Designing a minibinder for the AP complex sigma subunit

How can a small protein cover greasy side chains without stranding the charged ones beside them? This site on the AP complex subunit sigma from Saccharomycetales poses that problem, with leucine, valine and aromatic rings among acidic and basic residues. Burying nonpolar surface is generally favorable, but a polar group that loses its water needs a new partner.

Target sequence: MAIQFLLALNRQGKTRVSKWYVNASDEEKWKTESQVHKLICSRDHKNQSNFVQFQSRKLVYKRYAGLFFCFCIDVQDNELSYLESIRLLVEVLDSYFNNVCELDLVFNFYKVSEVIDEMFLSGEIEETSKDVILQRVQETAKLD

Starting design, a 77-residue minibinder: SPRLSPEELPANVAFIFKQVAEIYLQFKKENSPDEARAFRRELRRRFREFLRQNLEEGSPEARAYMDMFNRFLERLA

Backbone model:
């Protein structure tokens, strides 16, 4: 019931968000991120599911504009529940940034990290209310 | 909004510079010189706002970082 890691990658495979809930060295993270990008970008997103086997686990991913949001989950986990979690994350970011784009992740990565930390604790879903998440994040910052 | 600590700020600026270089160079490849120029103006605006959230407005540090970012973008242009 917990994600191993959460990634946001651009079309070229550059990582814009990386949150890991398991121990891994920087080298292991870089290798894994590259492997995930290659696997996801090779797929025909119109005719293939948002789920793909990855090593001994599963990836659940969805493209939003020029970004791929990806969760790594256990093979026993319900893929549809985690696809909904991706949708919620993007919906919160869209509301916070007024149509989130790659530059928002770059210049405000600490705020993106705060949104993720409001939604997840140790990889488990902690908060599912968009309004609660937004209220907590907005109370700590003034952003245009 | 939470400000980054003085110890955290330089690493965060370096992270921004690296990612901006990647994004800008790809944008420049795919777009016209006029569009690239407009994009550099947007990048400056966003970096200035990042500095306003994390440093006292008008401080020597804020001016130094903004100057560094301007020179960085000019070298990529």
């Amino acid at each position: 019931m917990a994600i191993q890691f959460l990634l946001a990658l651009n079309r070229q495979g550059k990582t814009r968000v990386s949150k890991w809930y398991v121990n891994a060295s920087d080298e292991e993270k870089w290798k894994t991120e590259s492997q995930v990008h290659k696997l996801i970008c090779s797929r025909d997103h119109k005719n293939q599911s948002n789920f793909v086997q990855f090593q001994s686990r599963k990836l659940v991913y969805k493209r939003y504009a020029g970004l791929f949001f990806c969760f790594c989950i256990d093979v026993q986990d319900n893929e549809l529940s985690y696809l909904e979690s991706i949708r919620l994350l993007v919906e919160v970011l869209d509301s916070y940034f007024n149509n989130v784009c790659e530059l928002d992740l770059v210049f405000n990565f600490y705020k993106v990290s705060e949104v993720i930390d409001e939604m997840f604790l140790s990889g488990e879903i902690e908060e599912t209310s968009k309004d609660v998440i937004l209220q907590r994040v907005q109370e700590t910052a003034k952003l245009d | 909004s939470p400000r980054l600590s003085p110890e955290e700020l330089p690493a965060n600026v370096a992270f921004i510079f690296k990612q901006v270089a990647e994004i800008y160079l790809q944008f420049k490849k795919e777009n016209s010189p006029d569009e690239a120029r407009a994009f550099r103006r947007e990048l400056r605006r966003r970096f200035r706002e990042f500095l306003r959230q994390n440093l006292e407005e008008g401080s020597p540090e804020a001016r130094a970082y903004m100057d560094m970012f301007n020179r960085f973008l000019e070298r990529l242009a």

All structures and binding outcomes here come from computation, and none is measured. The binder initially meets the target through its first two helices and its N-terminal loop. Mutations are always in the binder, and each candidate is compared with the baseline, the best design up to that point.

1. Pro2Arg + Gln26His ranks better and becomes the baseline. In the N-terminal loop, Pro2 rests on target Thr140 and Ala141, whereas Arg2 only grazes Tyr110, Glu114 and Thr140. His26, in helix 1, keeps the contact with target Gln12. Binder Ser1 now meets target Lys111, and binder Asn54 hydrogen-bonds to target Tyr110. A positive charge near Glu114 may help, but neither mutation can be credited alone.

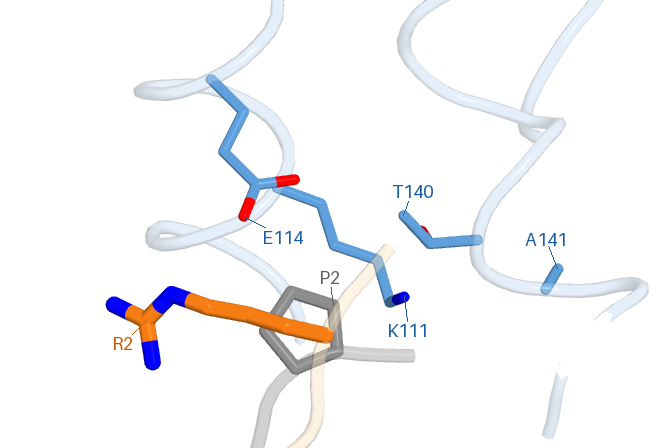
Pro2Arg near target Lys111, Glu114, Thr140 and Ala141, with the old side chain gray, the new one orange and target residues blue. These views use one predicted model apiece and draw its polar contacts as dashes; only those that persist from model to model count as bonds in the text.

2. With Gln19Met, predicted affinity decreases, so the baseline stays. Gln19, in helix 1, hydrogen-bonds to target Arg16 and lies against Val106. Methionine touches both but forms no hydrogen bond, suggesting that this spot suits a polar side chain.

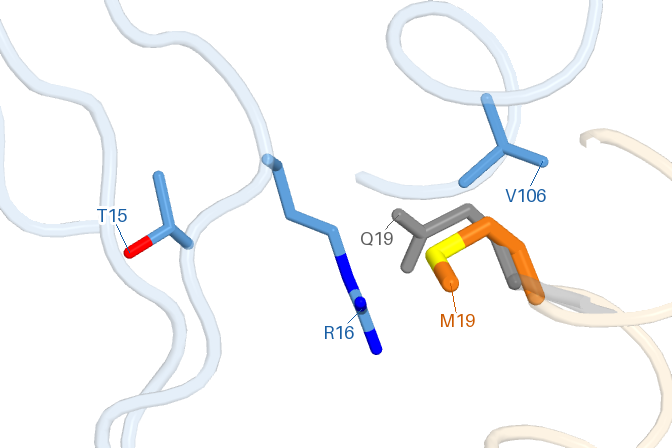
Gln19Met beside target Thr15, Arg16 and Val106.

3. Leu43Phe comes out behind in the prediction and is dropped. Either side chain reaches from helix 2 to target Leu103 and Phe107, so the contacts do not explain the loss. The rigid ring may simply fit less well.

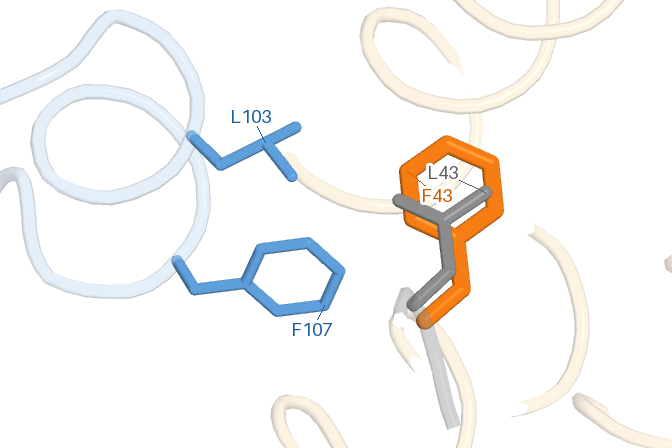
Leu43Phe against target Leu103 and Phe107.

4. The predicted effect of Phe15Arg is positive, and the mutation is carried forward. Arginine keeps this helix 1 position against target Phe109 and adds a hydrogen bond to the backbone of target Arg16. Binder Gln19 trades its hydrogen bond to Arg16 for packing, and binder Phe69 leaves target Phe107. Arginine plausibly suits the position because its long stem can cover a ring while its tip reaches a polar partner.

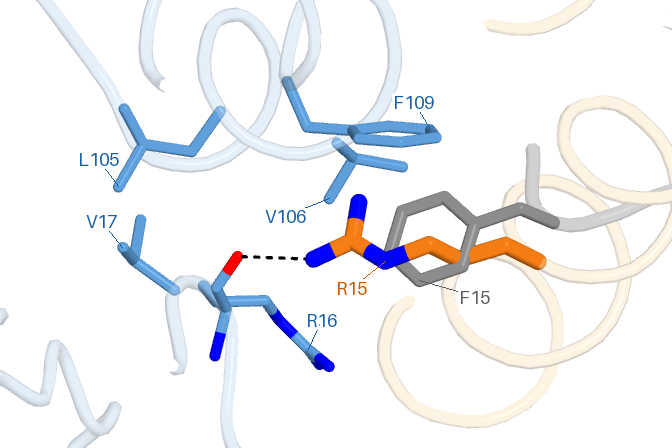
Phe15Arg near target Arg16, Val106 and Phe109.

5. Arg15Ile + Ile23Trp ranks far worse and is set aside. Ile15 still touches target Phe109 but cannot make the backbone hydrogen bond. Trp23, in helix 1, keeps isoleucine's contacts with target Arg16, Glu102 and Leu103 and adds Val106, while binder Leu43 loses Leu103. The missing bond, crowding by tryptophan, or both could be responsible.

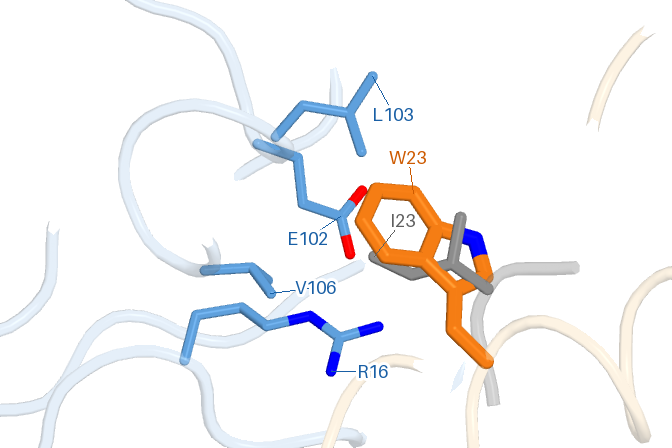
Ile23Trp among target Arg16, Glu102, Leu103 and Val106.

6. His26Thr + Arg46Glu is much less likely to bind, by the model, and is not kept. No reliable binding arrangement emerges. In the baseline, His26 touches target Gln12, while Arg46 in helix 2 lies across target Leu103 and Phe107 and forms a salt bridge with Asp104. Glutamate would turn that attraction into repulsion, a likely cause, though it is not tested alone.

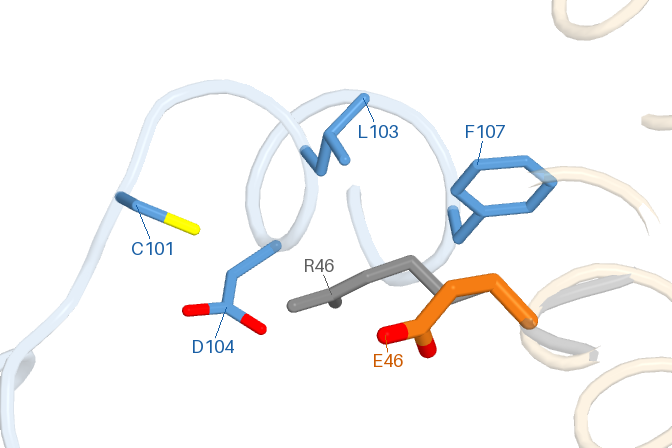
Arg46Glu overlaid near target Leu103, Asp104 and Phe107.

7. For Gln53Glu, predicted affinity decreases sharply, and the baseline stands. Gln53, in helix 2, hydrogen-bonds to target Tyr110 and Lys111. Glu53 instead forms salt bridges with target Lys14 and Arg16 as the binder shifts, and binder Arg15 and Gln19 lose their hydrogen bonds to the target backbone. The new charge pairs apparently do not repay what the shift costs.

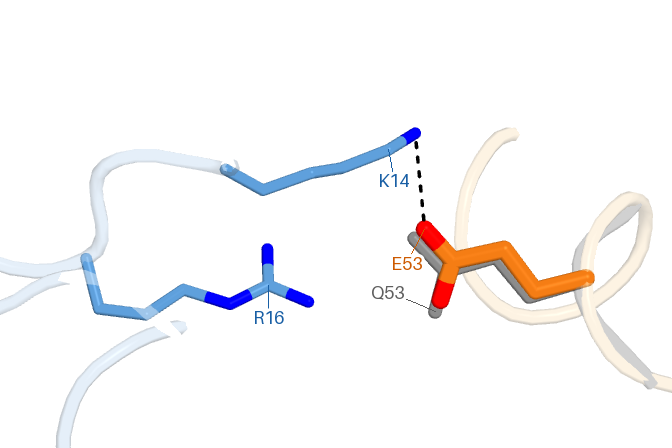
Gln53Glu in an overlay with target Lys14 and Arg16.

8. Ile16Tyr + Leu43Phe comes out far behind in the prediction and is discarded. The model cannot place the binder with confidence. Both original side chains touch target Phe107, Ile16 from helix 1 and Leu43 from helix 2, so two added rings may overfill that space. Leu43Phe is already unfavorable alone, and the tyrosine's share is uncertain.

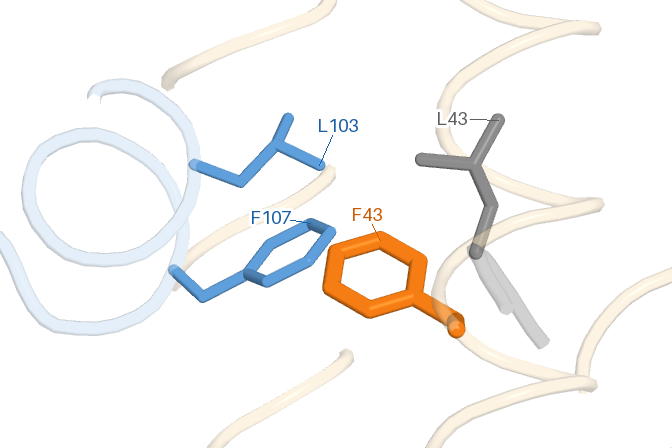
Leu43Phe beside target Leu103 and Phe107.

9. Glu22Arg + Leu43Val has a strongly negative predicted effect, leaving the baseline unchanged. Here too the docking is unresolved. Glu22, in helix 1, lies against target Lys14 and pairs with Arg16, so arginine would bring like charges together. The shorter valine may also fall short of target Leu103 and Phe107.

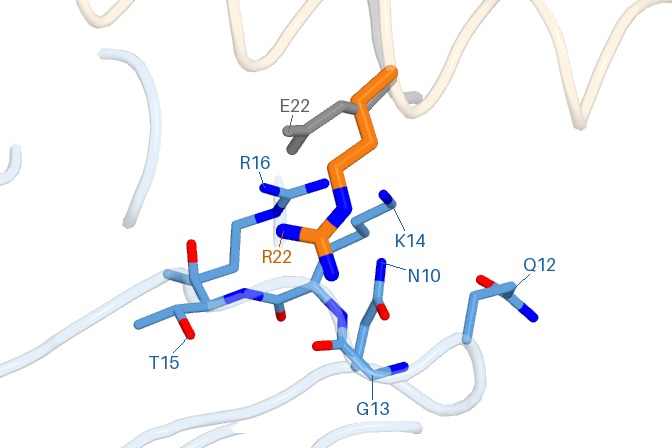
Glu22Arg overlaid near target Gln12, Lys14 and Arg16.

10. Val20Trp + Leu43Phe ranks much worse and goes no further. The prediction yields no dependable complex. Val20, in helix 1, normally touches target Phe107, as Leu43 does. Crowding around that ring is again a reasonable inference, although the tryptophan's own effect is not isolated.

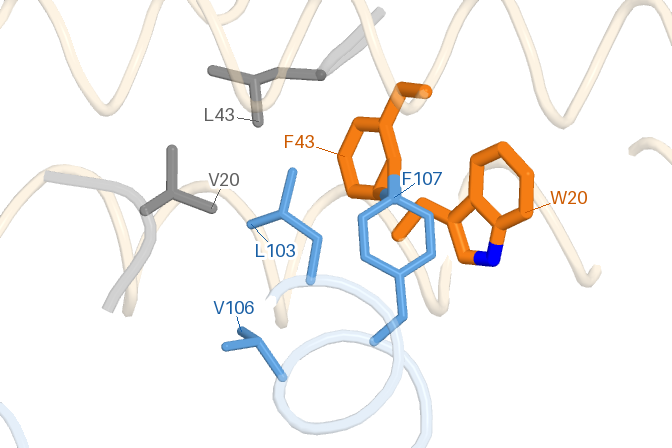
Val20Trp + Leu43Phe around target Leu103, Val106 and Phe107.

11. Gln19Glu + Ile23Asn makes the binder far less likely to bind, by the model, and is not adopted. The binder shifts. Residue 19 gives up a hydrogen bond to the backbone of target Thr15 for one to Asn108, and its new charge sits near the likewise negative Asp104. Residue 23 leaves target Arg16, Glu102 and Leu103 to hydrogen-bond with the backbone of Phe107 and Tyr110. These bonds seem a poor exchange for the original packing.

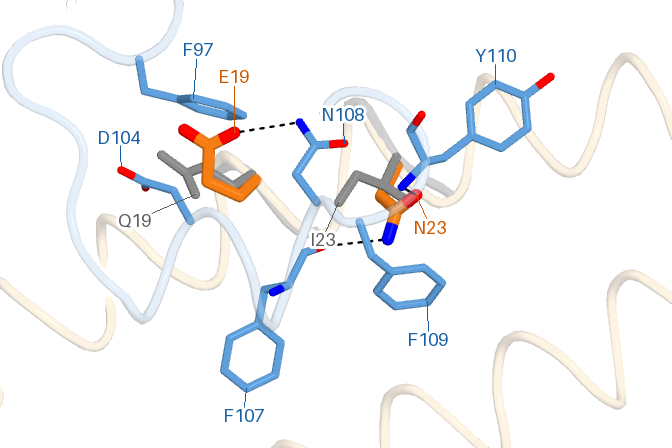
Gln19Glu + Ile23Asn in an overlay with target Asp104, Phe107, Asn108 and Tyr110.

12. Predicted affinity decreases greatly with Glu22Val + Arg46Met, so the baseline holds. The binder docks differently. Val22 finds no lasting contact, and Met46 lies on target Glu102, Leu103 and Val106. The salt bridges to target Arg16 and Asp104 are both gone, which suggests that they help to orient the helices.

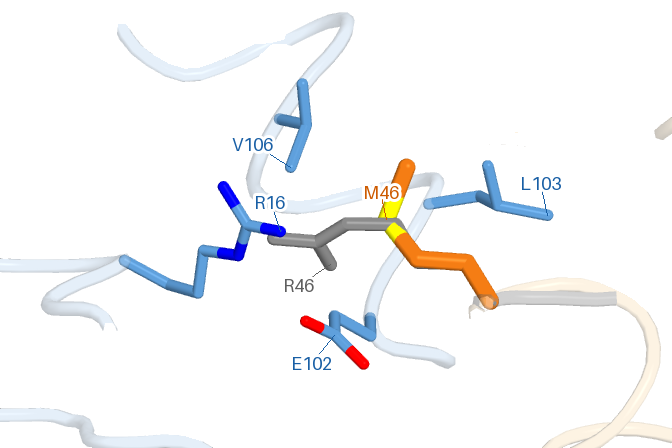
Arg46Met in an overlay with target Arg16, Glu102, Leu103 and Val106.

13. Ser1Phe + Arg15Tyr comes out behind in the prediction and is not retained. Ser1 only brushes the target, whereas Phe1 nestles among target Tyr96, Lys111, Glu114, Val115 and Val137, with a backbone hydrogen bond to Val137. Tyr15 preserves arginine's backbone hydrogen bond and its contact with target Phe109. The contacts do not account for the decline, and a larger interface need not be a better one.

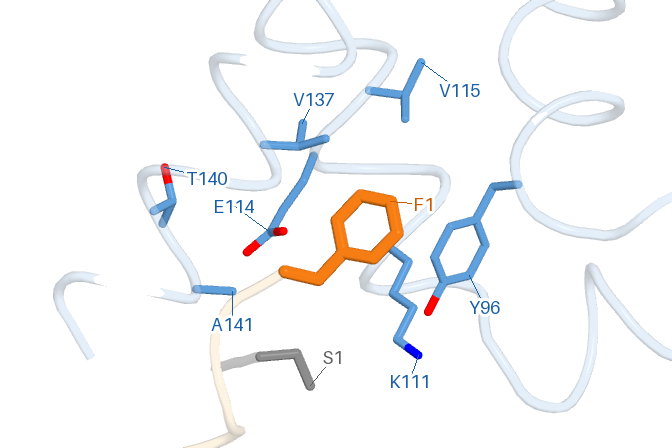
Ser1Phe among target Tyr96, Lys111, Glu114, Val115 and Val137.

14. Asn12Phe ranks about the same, and the baseline keeps its asparagine. Both side chains touch target Phe109 from helix 1. Binder Arg2 gains a hydrogen bond to target Tyr110, while binder Phe50 and Asn54 lose their hold on that tyrosine and Gln53 loses its bond to target Lys111. The gains and losses may cancel.

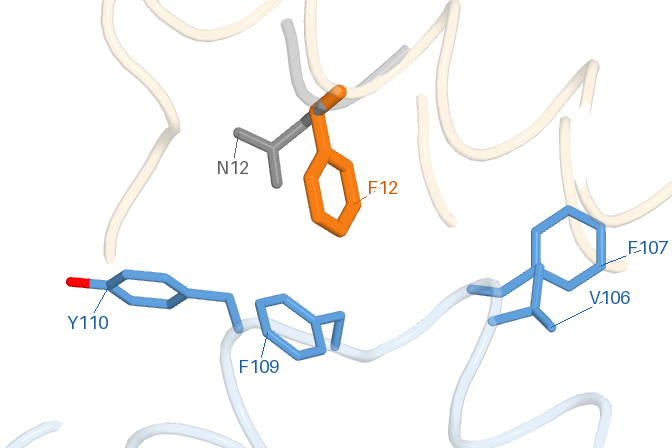
Asn12Phe near target Phe107, Phe109 and Tyr110.

15. The predicted effect of Ser1Ile + Asn12Ser is strongly negative, and the pair is dropped. The binder moves, bringing Ile1 onto target Tyr64, while residue 12 leaves target Phe109 and only skims Leu103. Serine may be too short to reach Phe109, or isoleucine may favor another patch.

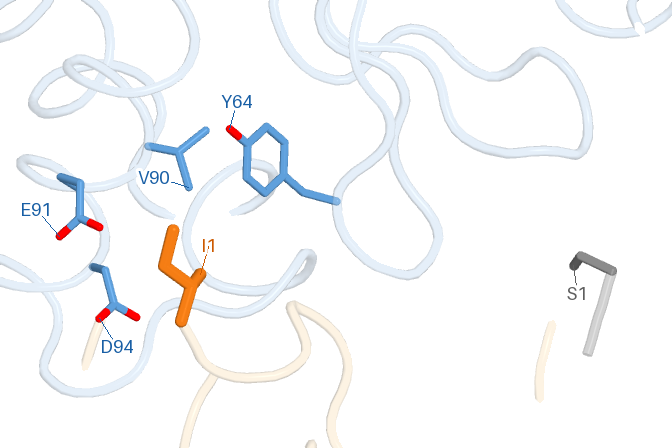
Ser1Ile in an overlay with target Tyr64, Val90, Glu91 and Asp94.

16. With His26Glu + Phe50Met, predicted affinity increases, and this candidate becomes the baseline. Glu26 still touches target Gln12. In helix 2, Phe50 lies on target Tyr110, whereas Met50 only grazes Phe107. Binder Glu8 and Asn12 now meet Tyr110, Asn54 loses its hydrogen bond there, and binder Ile16 gains target Val106. Flexible methionine may let helix 1 settle closer, or glutamate may suit the basic surroundings of Gln12, but the effects cannot be separated.

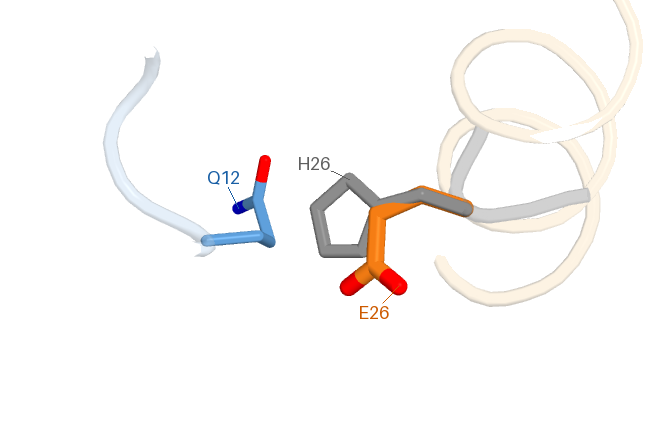
His26Glu beside target Gln12.

The best design overall is candidate 16, which carries Pro2Arg + Phe15Arg + Gln26Glu + Phe50Met relative to the start. It ranks far better than the starting design, and its interface is predicted with confidence.

Final sequence: SRRLSPEELPANVARIFKQVAEIYLEFKKENSPDEARAFRRELRRRFREMLRQNLEEGSPEARAYMDMFNRFLERLA

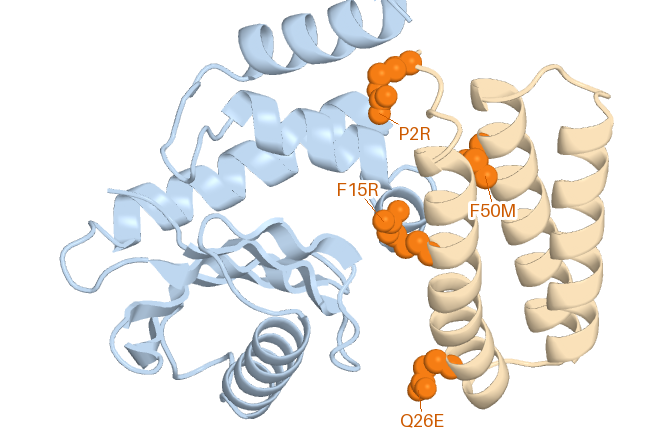
The final complex, with the target pale blue, the binder pale orange and side chains that differ from the start as orange spheres.

The predictions favor a close-fitting nonpolar core over target Leu103, Val106 and Phe107, supplied by binder Ile16, Val20, Ile23, Phe39, Leu43 and Phe47. Leucine is preferred to phenylalanine at 43, and larger rings at 16, 20 and 23 appear only in paired mutations that rank far worse.

Around that core, the model favors complementary charges: binder Glu22 with target Arg16, Arg46 with target Asp104 and, in the final design, Arg2 with target Glu114. Glutamine suits position 19, between target Arg16 and Val106. Arginine is preferred at 15, against target Phe109, although its backbone hydrogen bond is not seen in the final complex. Binder Leu4, Glu8 and Asn12 cover target Tyr110, and Glu26 and Met50 are supported only as a pair.

The predictions argue against crowding Phe107, removing or reversing the charges at 22 and 46, and placing an acid at 53, where it forms new salt bridges only as the binder slips out of position.